A patch in which exposed hydrophobic side chains lie among loops poses a double problem: a binder has to cover the greasy surface while leaving the nearby backbone amides and carbonyls with partners, whether its own groups or water. The archaeal large ribosomal subunit protein eL30 presented such a patch to a 66-residue helical minibinder. All structures and binding effects described here were computed, and none was measured.

Target sequence: MVKIDVSKEIRRAVDTGKVIFGTKNSEKSLKNGSGRLIIIANNAPKLVKEKLVSFAEIGKTPHHIFEGSGLELGSVCGKPFTISTMVIQDAGKSKVLEIAKQ

Starting binder sequence: DEDDAELSDADLDAIRRRYRQKVSRLLDGGRFRELEDLIREAAEEGGERQLRVLREVLREVLAERQ

This is the structural model for those sequences.
């Protein structure tokens, strides 16, 4: 069974594609249909996760719950801050969009 | 507070070290647009304690390069 290295593909999308960070910006992206995938940190507040998943379902945008904290997701993205929510607008050279198929 | 998990002192120390390293590299490399993007992205994520850390780091790094 071939496994996608989630952390590697997320970082590649950040480095070579177009991504949006932050819950407010992610919400806007979902509402206007500009995202391909929303990634939500495991420790994001429950109500935030539920709202974003609902917006994603309505807009037919896949979602992925990152198996780690926002601090870990920030590290994966090469950012010093925590990342609770992010949206992939352009996967660039990554295979990040394939993680939504698992 | 809007986060379910509170950042520990160790978390804030890690964030401070990561900010300091990243800010220093961008500033010393003349990558000012990327530094502005970093500050904007951090503000968009929020979190008062880590934003305070970022402001402290910015002040310190800039002062060292006077």
């Amino acid at each position: 069974m071939v496994k996608i290295d989630v952390s590697k593909e997320i970082r590649r999308a950040v480095d070579t594609g177009k991504v949006i960070f932050g819950t407010k910006n992610s919400e806007k992206s979902l509402k206007n249909g500009s995202g391909r995938l929303i990634i939500i940190a495991n420790n994001a507040p429950k109500l935030v996760k539920e709202k974003l998943v609902s917006f994603a379902e309505i807009g037919k945008t896949p979602h992925h719950i990152f198996e780690g904290s926002g601090l870990e997701l920030g590290s994966v993205c090469g950012k010093p801050f925590t990342i609770s929510t992010m949206v992939i607008q352009d996967a660039g050279k990554s295979k990040v969009l394939e993680i939504a198929k698992q | 507070d809007e986060d379910d998990a509170e950042l520990s002192d160790a978390d804030l120390d890690a964030i401070r070290r990561r900010y300091r390293q990243k800010v220093s590299r961008l500033l010393d490399g003349g990558r000012f647009r990327e530094l502005e993007d970093l500050i904007r992205e951090a503000a968009e994520e929020g979190g008062e304690r880590q934003l305070r850390v970022l402001r402290e780091v910015l002040r310190e790094v800039l002062a060292e390069r006077q």

In the starting model, the binder's first helix lay across the target's Leu71, Ser75 and Pro80. Its second helix and the following loop met the target's Phe21 and Phe81, while Gln50, in its third helix, hydrogen-bonded to the target's Thr82. Each round made substitutions in the parent, meaning the best binder so far, and was judged against it.

The first round tried I15L, and predicted binding was reduced. Ile15, in the first helix, had rested against the target's Leu71, whereas the leucine variant could not be placed reliably. Leucine is the same size but branches farther from the backbone, so shape may have mattered more than hydrophobicity.

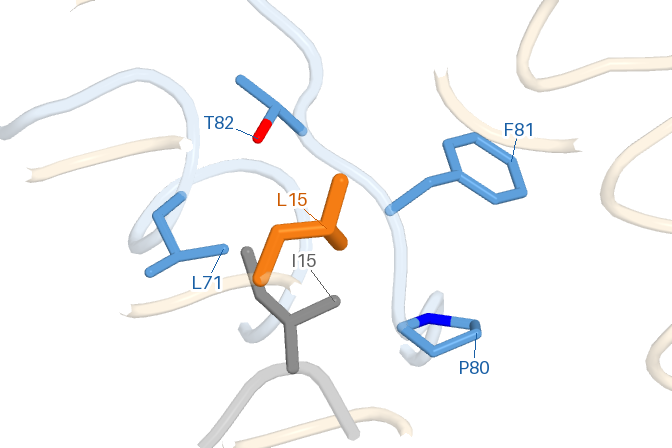
I15L beside the target's Leu71, Pro80, Phe81 and Thr82, with the old side chain gray, the new one orange and target residues blue. Here and below, any dashes link polar atoms that lie close in one sampled model; the description keeps to bonds found in a majority of the models.

Round 2 combined D11G, I15F, E44S and E45L, and scored below the parent. The binder's Asp11 and Ile15 had touched the target's Leu71, Glu44 had hydrogen-bonded to Asn25, and Glu45 to the backbone of Gly22 and Ser84. No dependable arrangement emerged, and the blame could not be assigned to any one substitution.

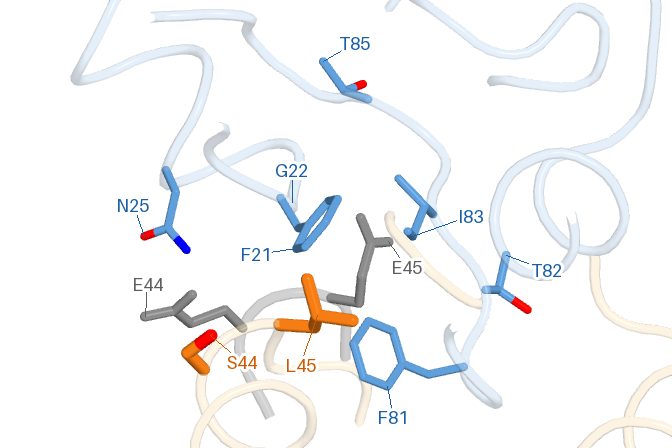
E45L and E44S with the target's Phe21, Gly22, Asn25, Phe81 and neighbors.

With R18F, in round 3, the modelled interface deteriorated. Arg18 had reached from the first helix to lie against the target's Ser75 and Pro80 and hydrogen-bond to the backbone of Lys79. Phenylalanine offers neither that flexible reach nor a hydrogen-bond donor, which may explain why the variant's position became uncertain.

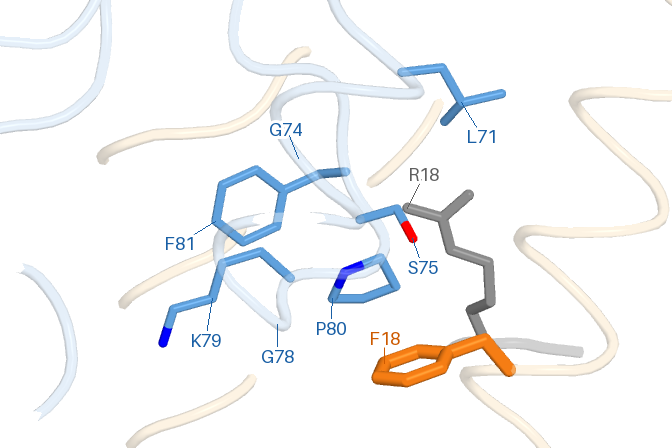
R18F with the target's Leu71, Ser75, Lys79 and Pro80.

Round 4 made I15M, which scored below the parent. The isoleucine's contact with the target's Leu71 gave way to a complex too uncertain to interpret. Methionine is long and unbranched, so this result, like that for leucine, suggested a preference for a compact side chain branched near the backbone.

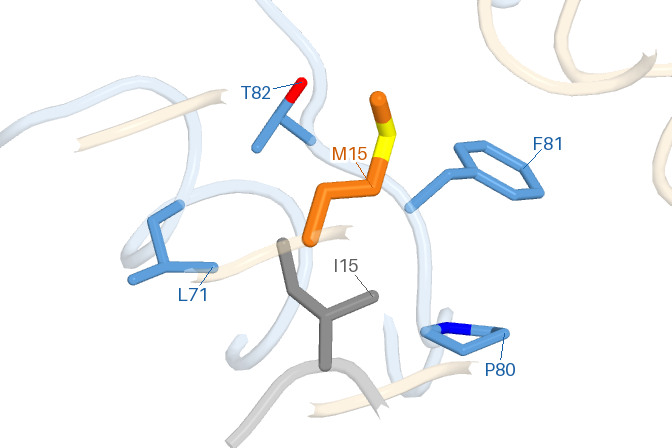
I15M near the target's Leu71, Pro80, Phe81 and Thr82.

In round 5, E41N reduced predicted binding. Glu41, in the second helix, had lain against the target's Phe21 and Phe81 and formed a salt bridge with Lys79. Asparagine is shorter and neutral, so it probably served neither role well, and no settled binding mode was found.

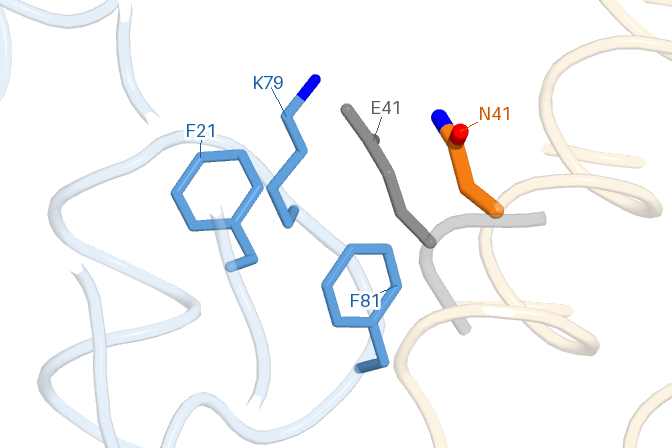
E41N with the target's Phe21, Lys79 and Phe81.

E44K followed in round 6, and the modelled interface deteriorated. Glu44, at the end of the second helix, had hydrogen-bonded to the target's Asn25; the lysine variant had no trustworthy placement. A positive charge may have been unwelcome on a target face that carried several lysines already.

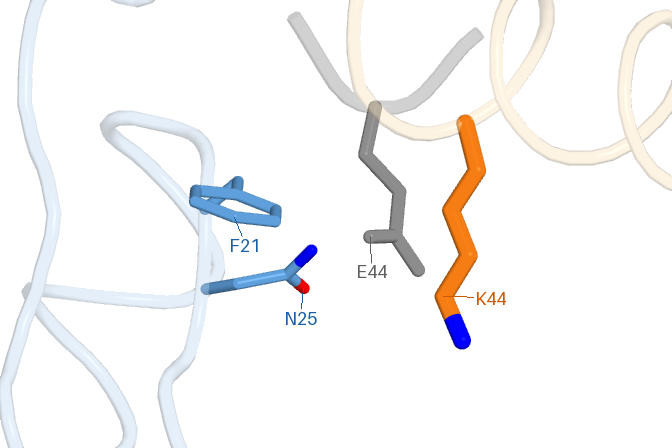
E44K beside the target's Phe21 and Asn25.

Round 7 tested E2D and left predicted binding essentially unchanged. Neither acid, near the start of the binder's N-terminal loop, made a steady contact with the target. Elsewhere, the binder's Arg18 picked up the target's Leu71 and Glu45 lost Ile83, to no evident net effect. The parent was kept.

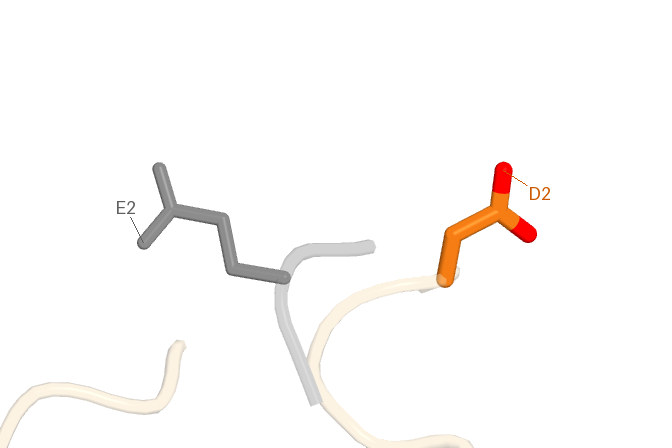
E2D, with the old binder laid onto the new pose and no target residue close enough to draw.

E44P, in round 8, scored about level with the parent and was not adopted. Proline gave up the hydrogen bond to the target's Asn25 and only grazed that residue. The bond thus appeared dispensable, which suggested that lysine's earlier penalty came from something lysine introduced, such as its charge.

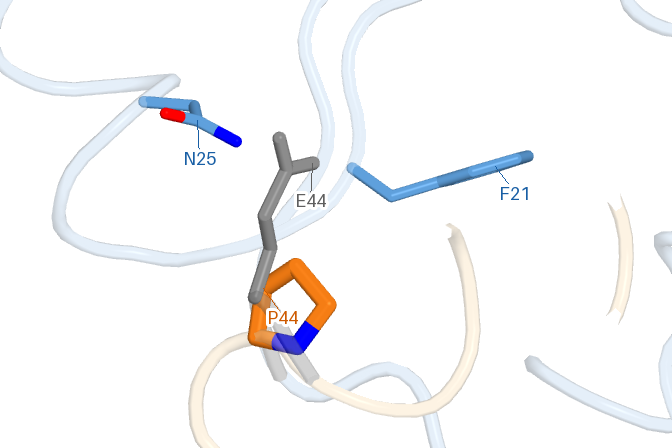
E44P beside the target's Phe21 and Asn25.

Round 9 brought together A5G, L7I, L38K and E41Q, and predicted binding was reduced. The binder's Ala5 and Leu7 had only brushed the target, but Leu38, in the second helix, had covered the target's Pro80 and Phe81, and Glu41 had paired with Lys79. The variant could not be positioned with confidence. Adding a positive charge and removing a negative one near that lysine was a plausible cause, though not an isolated one.

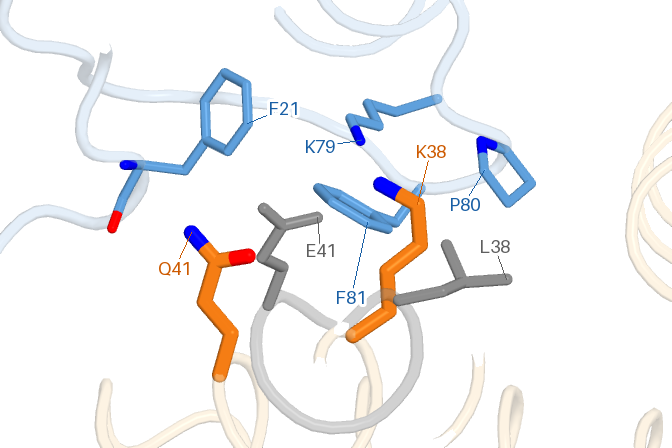
E41Q and L38K, laid onto the earlier design's pose, with the target's Phe21, Lys79, Pro80 and Phe81.

The modelled interface deteriorated in round 10 with D4G, L38K, E41N and Q50L. Asp4 had held no steady contact, but Gln50 had hydrogen-bonded to both the backbone and side chain of the target's Thr82, which a leucine side chain cannot do. The complex was poorly defined, and since E41N had been costly alone, little could be concluded about the other three.

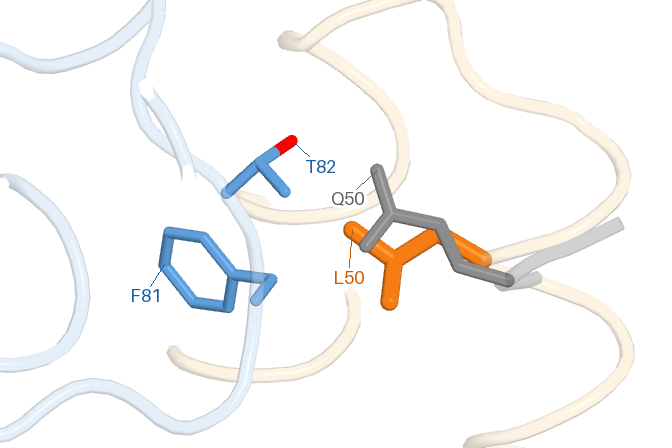
Q50L, laid onto the earlier design's pose, with the target's Phe81 and Thr82.

Round 11, with E2Y, K22Q, E41W and A42I, scored below the parent. The binder's Glu2 and Lys22 had made little or no contact, whereas Glu41 and Ala42 had both sat against the target's Phe81. Enlarging both might have crowded that ring, and tryptophan could not keep the salt bridge to Lys79, but no reliable model was available to check this.

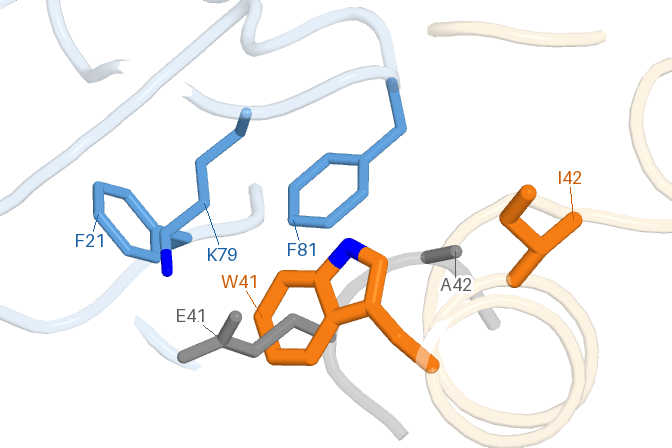
E41W and A42I with the target's Phe21, Lys79 and Phe81.

D11Y was the substitution in round 12, and it reduced predicted binding. Asp11, early in the first helix, had leaned on the target's Leu71. A ring might seem a natural partner for leucine, yet the variant's placement was uncertain, perhaps because of the added bulk or the lost charge.

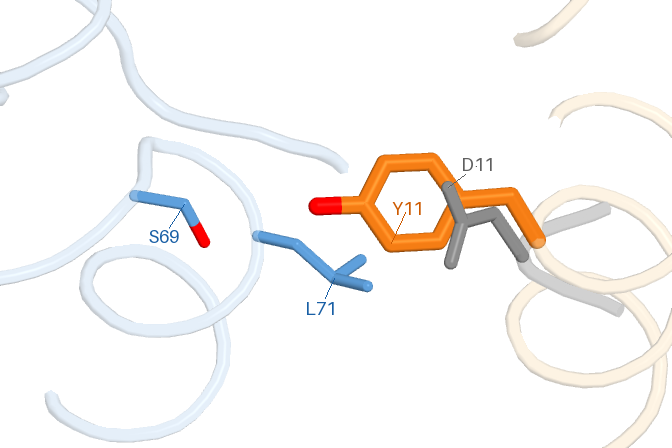
D11Y, laid onto the earlier design's pose, with the target's Ser69 and Leu71.

In round 13, E45I improved predicted binding greatly, and the variant became the parent. Glu45, in the loop after the second helix, had hydrogen-bonded to the backbone of the target's Gly22 and Ser84 while lying against Phe81, Thr82 and Ile83. Isoleucine instead nestled against the target's Phe21 and Phe81. Burying a carboxylate is expensive, so a hydrocarbon probably suited this aromatic pair better. Leucine had been tried here only alongside three other changes, and so offered no fair comparison.

The rest of the binder adjusted too. Its Glu2 reached the target's Val48 and formed a salt bridge with Lys51, and its Asp3 hydrogen-bonded to the backbone of Thr23. Meanwhile the binder's Asp11, Arg18 and Leu38 lost their links to the target's Leu71, Lys79 backbone and Phe81, respectively.

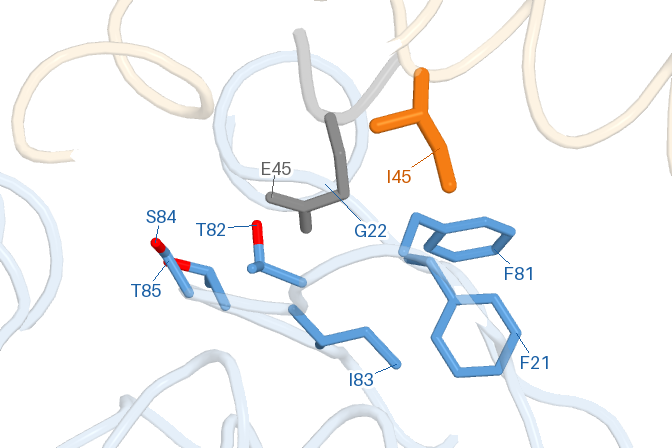
E45I with the target's Phe21, Gly22, Phe81, Ser84 and neighbors.

Round 14 added E2P, K22R, E44Q and G46D, scored above its parent, and supplied the next one. Pro2 traded the glutamate's contacts with the target's Val48 and Lys51 for one with Thr23. In the first helix, Arg22 hydrogen-bonded to the backbone of the target's Gly78, which lysine had only skimmed. Gln44 exchanged a faint contact with the target's Asn25 for packing and a backbone hydrogen bond at Phe21. Asp46, replacing a loop glycine with no steady contact, bonded to the backbone of the target's Thr23 and Lys24.

The binder's Asp3 also gained a hydrogen bond to the target's Thr82, and its Ala42 settled against Phe81. Giving exposed backbone groups polar partners likely helped, but the credit belonged to the four substitutions as a set.

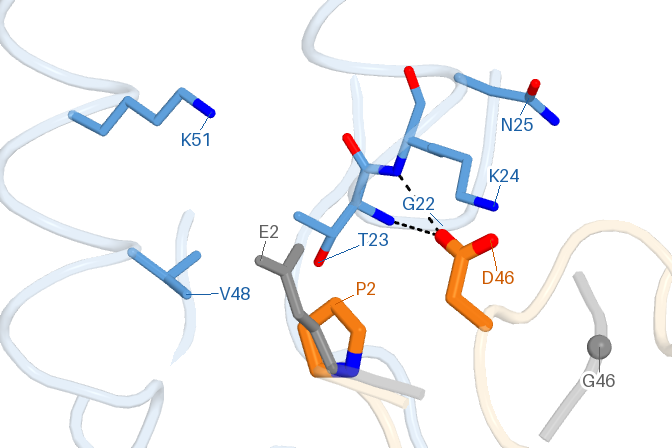
E2P and G46D with the target's Thr23, Lys24, Val48, Lys51 and neighbors.

With I15V, in round 15, the modelled interface improved, and valine was carried forward. Ile15 had pressed against the target's Leu71 and Thr82; Val15 touched these, Pro80 and Phe81 only lightly, while the binder's Ala14 gained contact with Leu71. Valine keeps isoleucine's branching with one carbon fewer, and may have let the helix seat more comfortably.

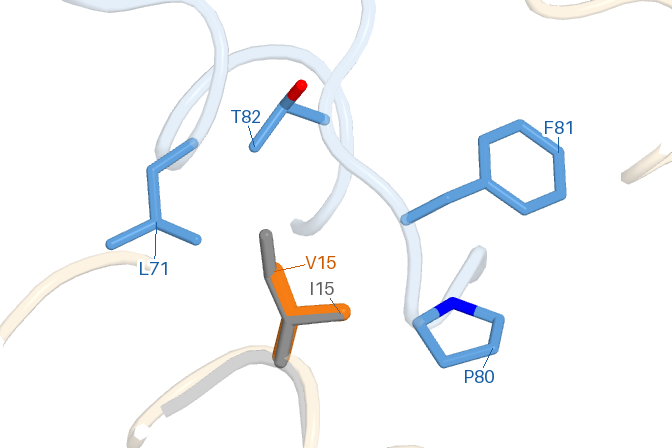
I15V with the target's Leu71, Pro80, Phe81 and Thr82.

Round 16 introduced A42M, and predicted binding was sharply reduced. Ala42, in the second helix, had fitted against the target's Phe81, yet the longer methionine hardly met that ring. There was probably room for little more than a methyl group at this position.

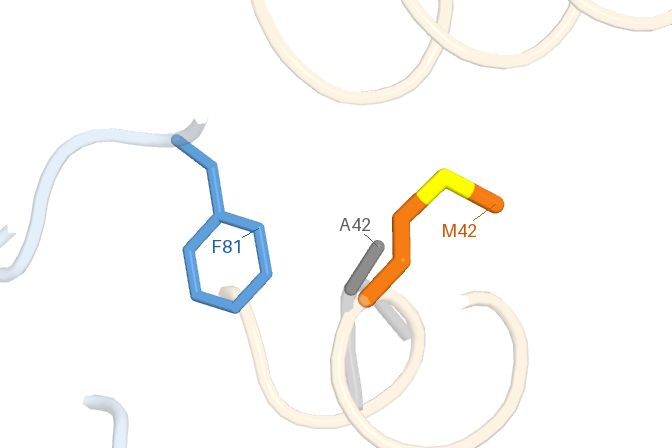
A42M beside the target's Phe81.

V15W, in round 17, scored far below the parent. Valine's light contacts with the target's Leu71, Pro80, Phe81 and Thr82 were replaced by a complex with no clear geometry. Light contact had evidently not meant spare room, a reading consistent with the earlier leucine and methionine variants.

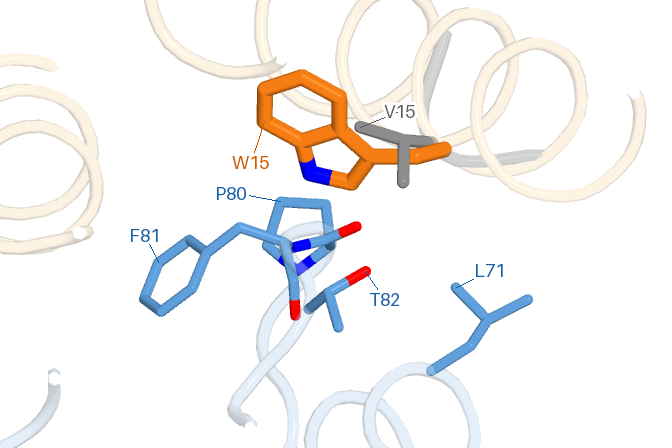
V15W with the target's Leu71, Pro80, Phe81 and Thr82.

In round 18, Y19F reduced predicted binding. Tyr19, in the first helix, had covered the target's Pro80 and Phe81, but phenylalanine retained only Pro80. The binder's Glu6, Val15 and Arg22 gained contacts, while its Pro2 and Asp3 lost contacts at the target's Gly22 and Thr23. No hydrogen bond to the target had been seen for the hydroxyl, so why removing it had such reach was unclear.

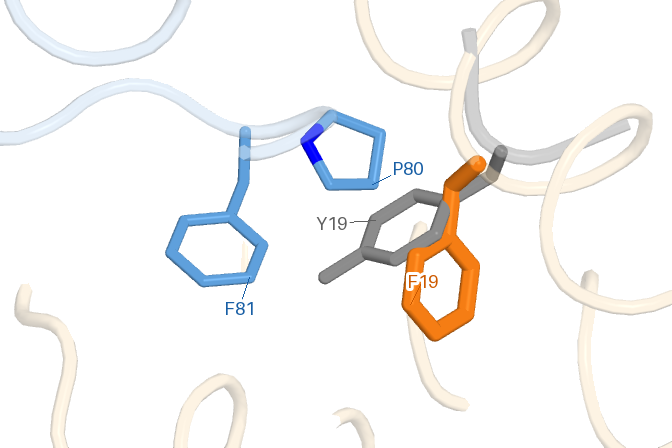
Y19F beside the target's Pro80 and Phe81.

Round 19 tried D11F, and the modelled interface deteriorated markedly. Asp11 had by then only grazed the target's Leu71, whereas phenylalanine lay against both Ser69 and Leu71. The binder's Val15, Arg22 and Asp46 also gained contacts, but its Pro2 and Asp3 again lost contacts at the target's Gly22 and Thr23. As tyrosine had hinted, a ring here may have disturbed the binder's seating by more than its packing repaid.

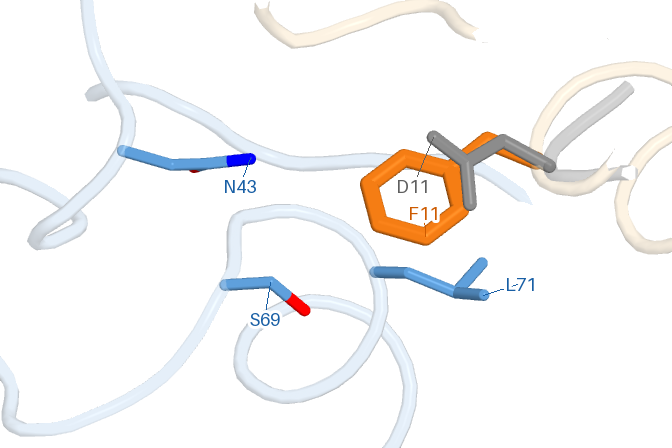
D11F with the target's Asn43, Ser69 and Leu71.

The best design overall came from round 15 and carried E2P, I15V, K22R, E44Q, E45I and G46D. Its predicted binding was far better than that of the starting binder, and its interface was modelled with confidence.

Final binder sequence: DPDDAELSDADLDAVRRRYRQRVSRLLDGGRFRELEDLIREAAQIDGERQLRVLREVLREVLAERQ

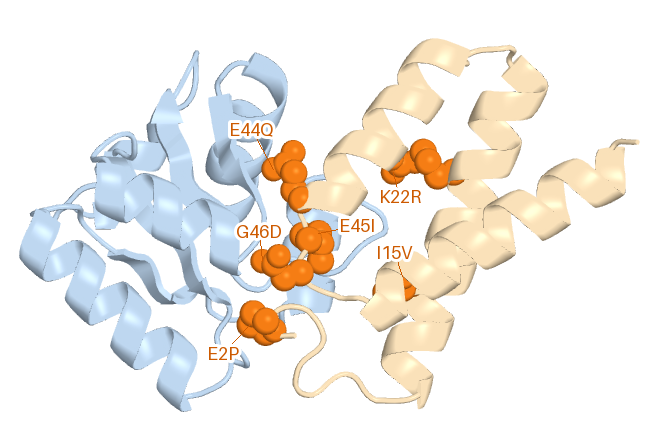
The final complex, with the target pale blue, the binder pale orange and side chains that differ from the start as orange spheres.

The predictions favored a closely fitted cover for the target's Phe21, Pro80 and Phe81: isoleucine at binder position 45, tyrosine at 19, a small alanine at 42, and the retained Leu38. Near the target's Leu71, they favored a compact, branched valine at 15 and keeping aspartate at 11.

Around that core, they favored glutamate at 41 for the target's Lys79 and arginine at 18 for the Leu71 backbone and Pro80. The binder's Asp3, Arg22, Gln44, Asp46 and Gln50 supplied further hydrogen bonds to the target's backbone, although none was tested alone. The changes to avoid were rings at 11 or 18, longer or bulkier side chains at 15 or 42, lysine at 44, and loss of the acid at 41 or the hydroxyl at 19.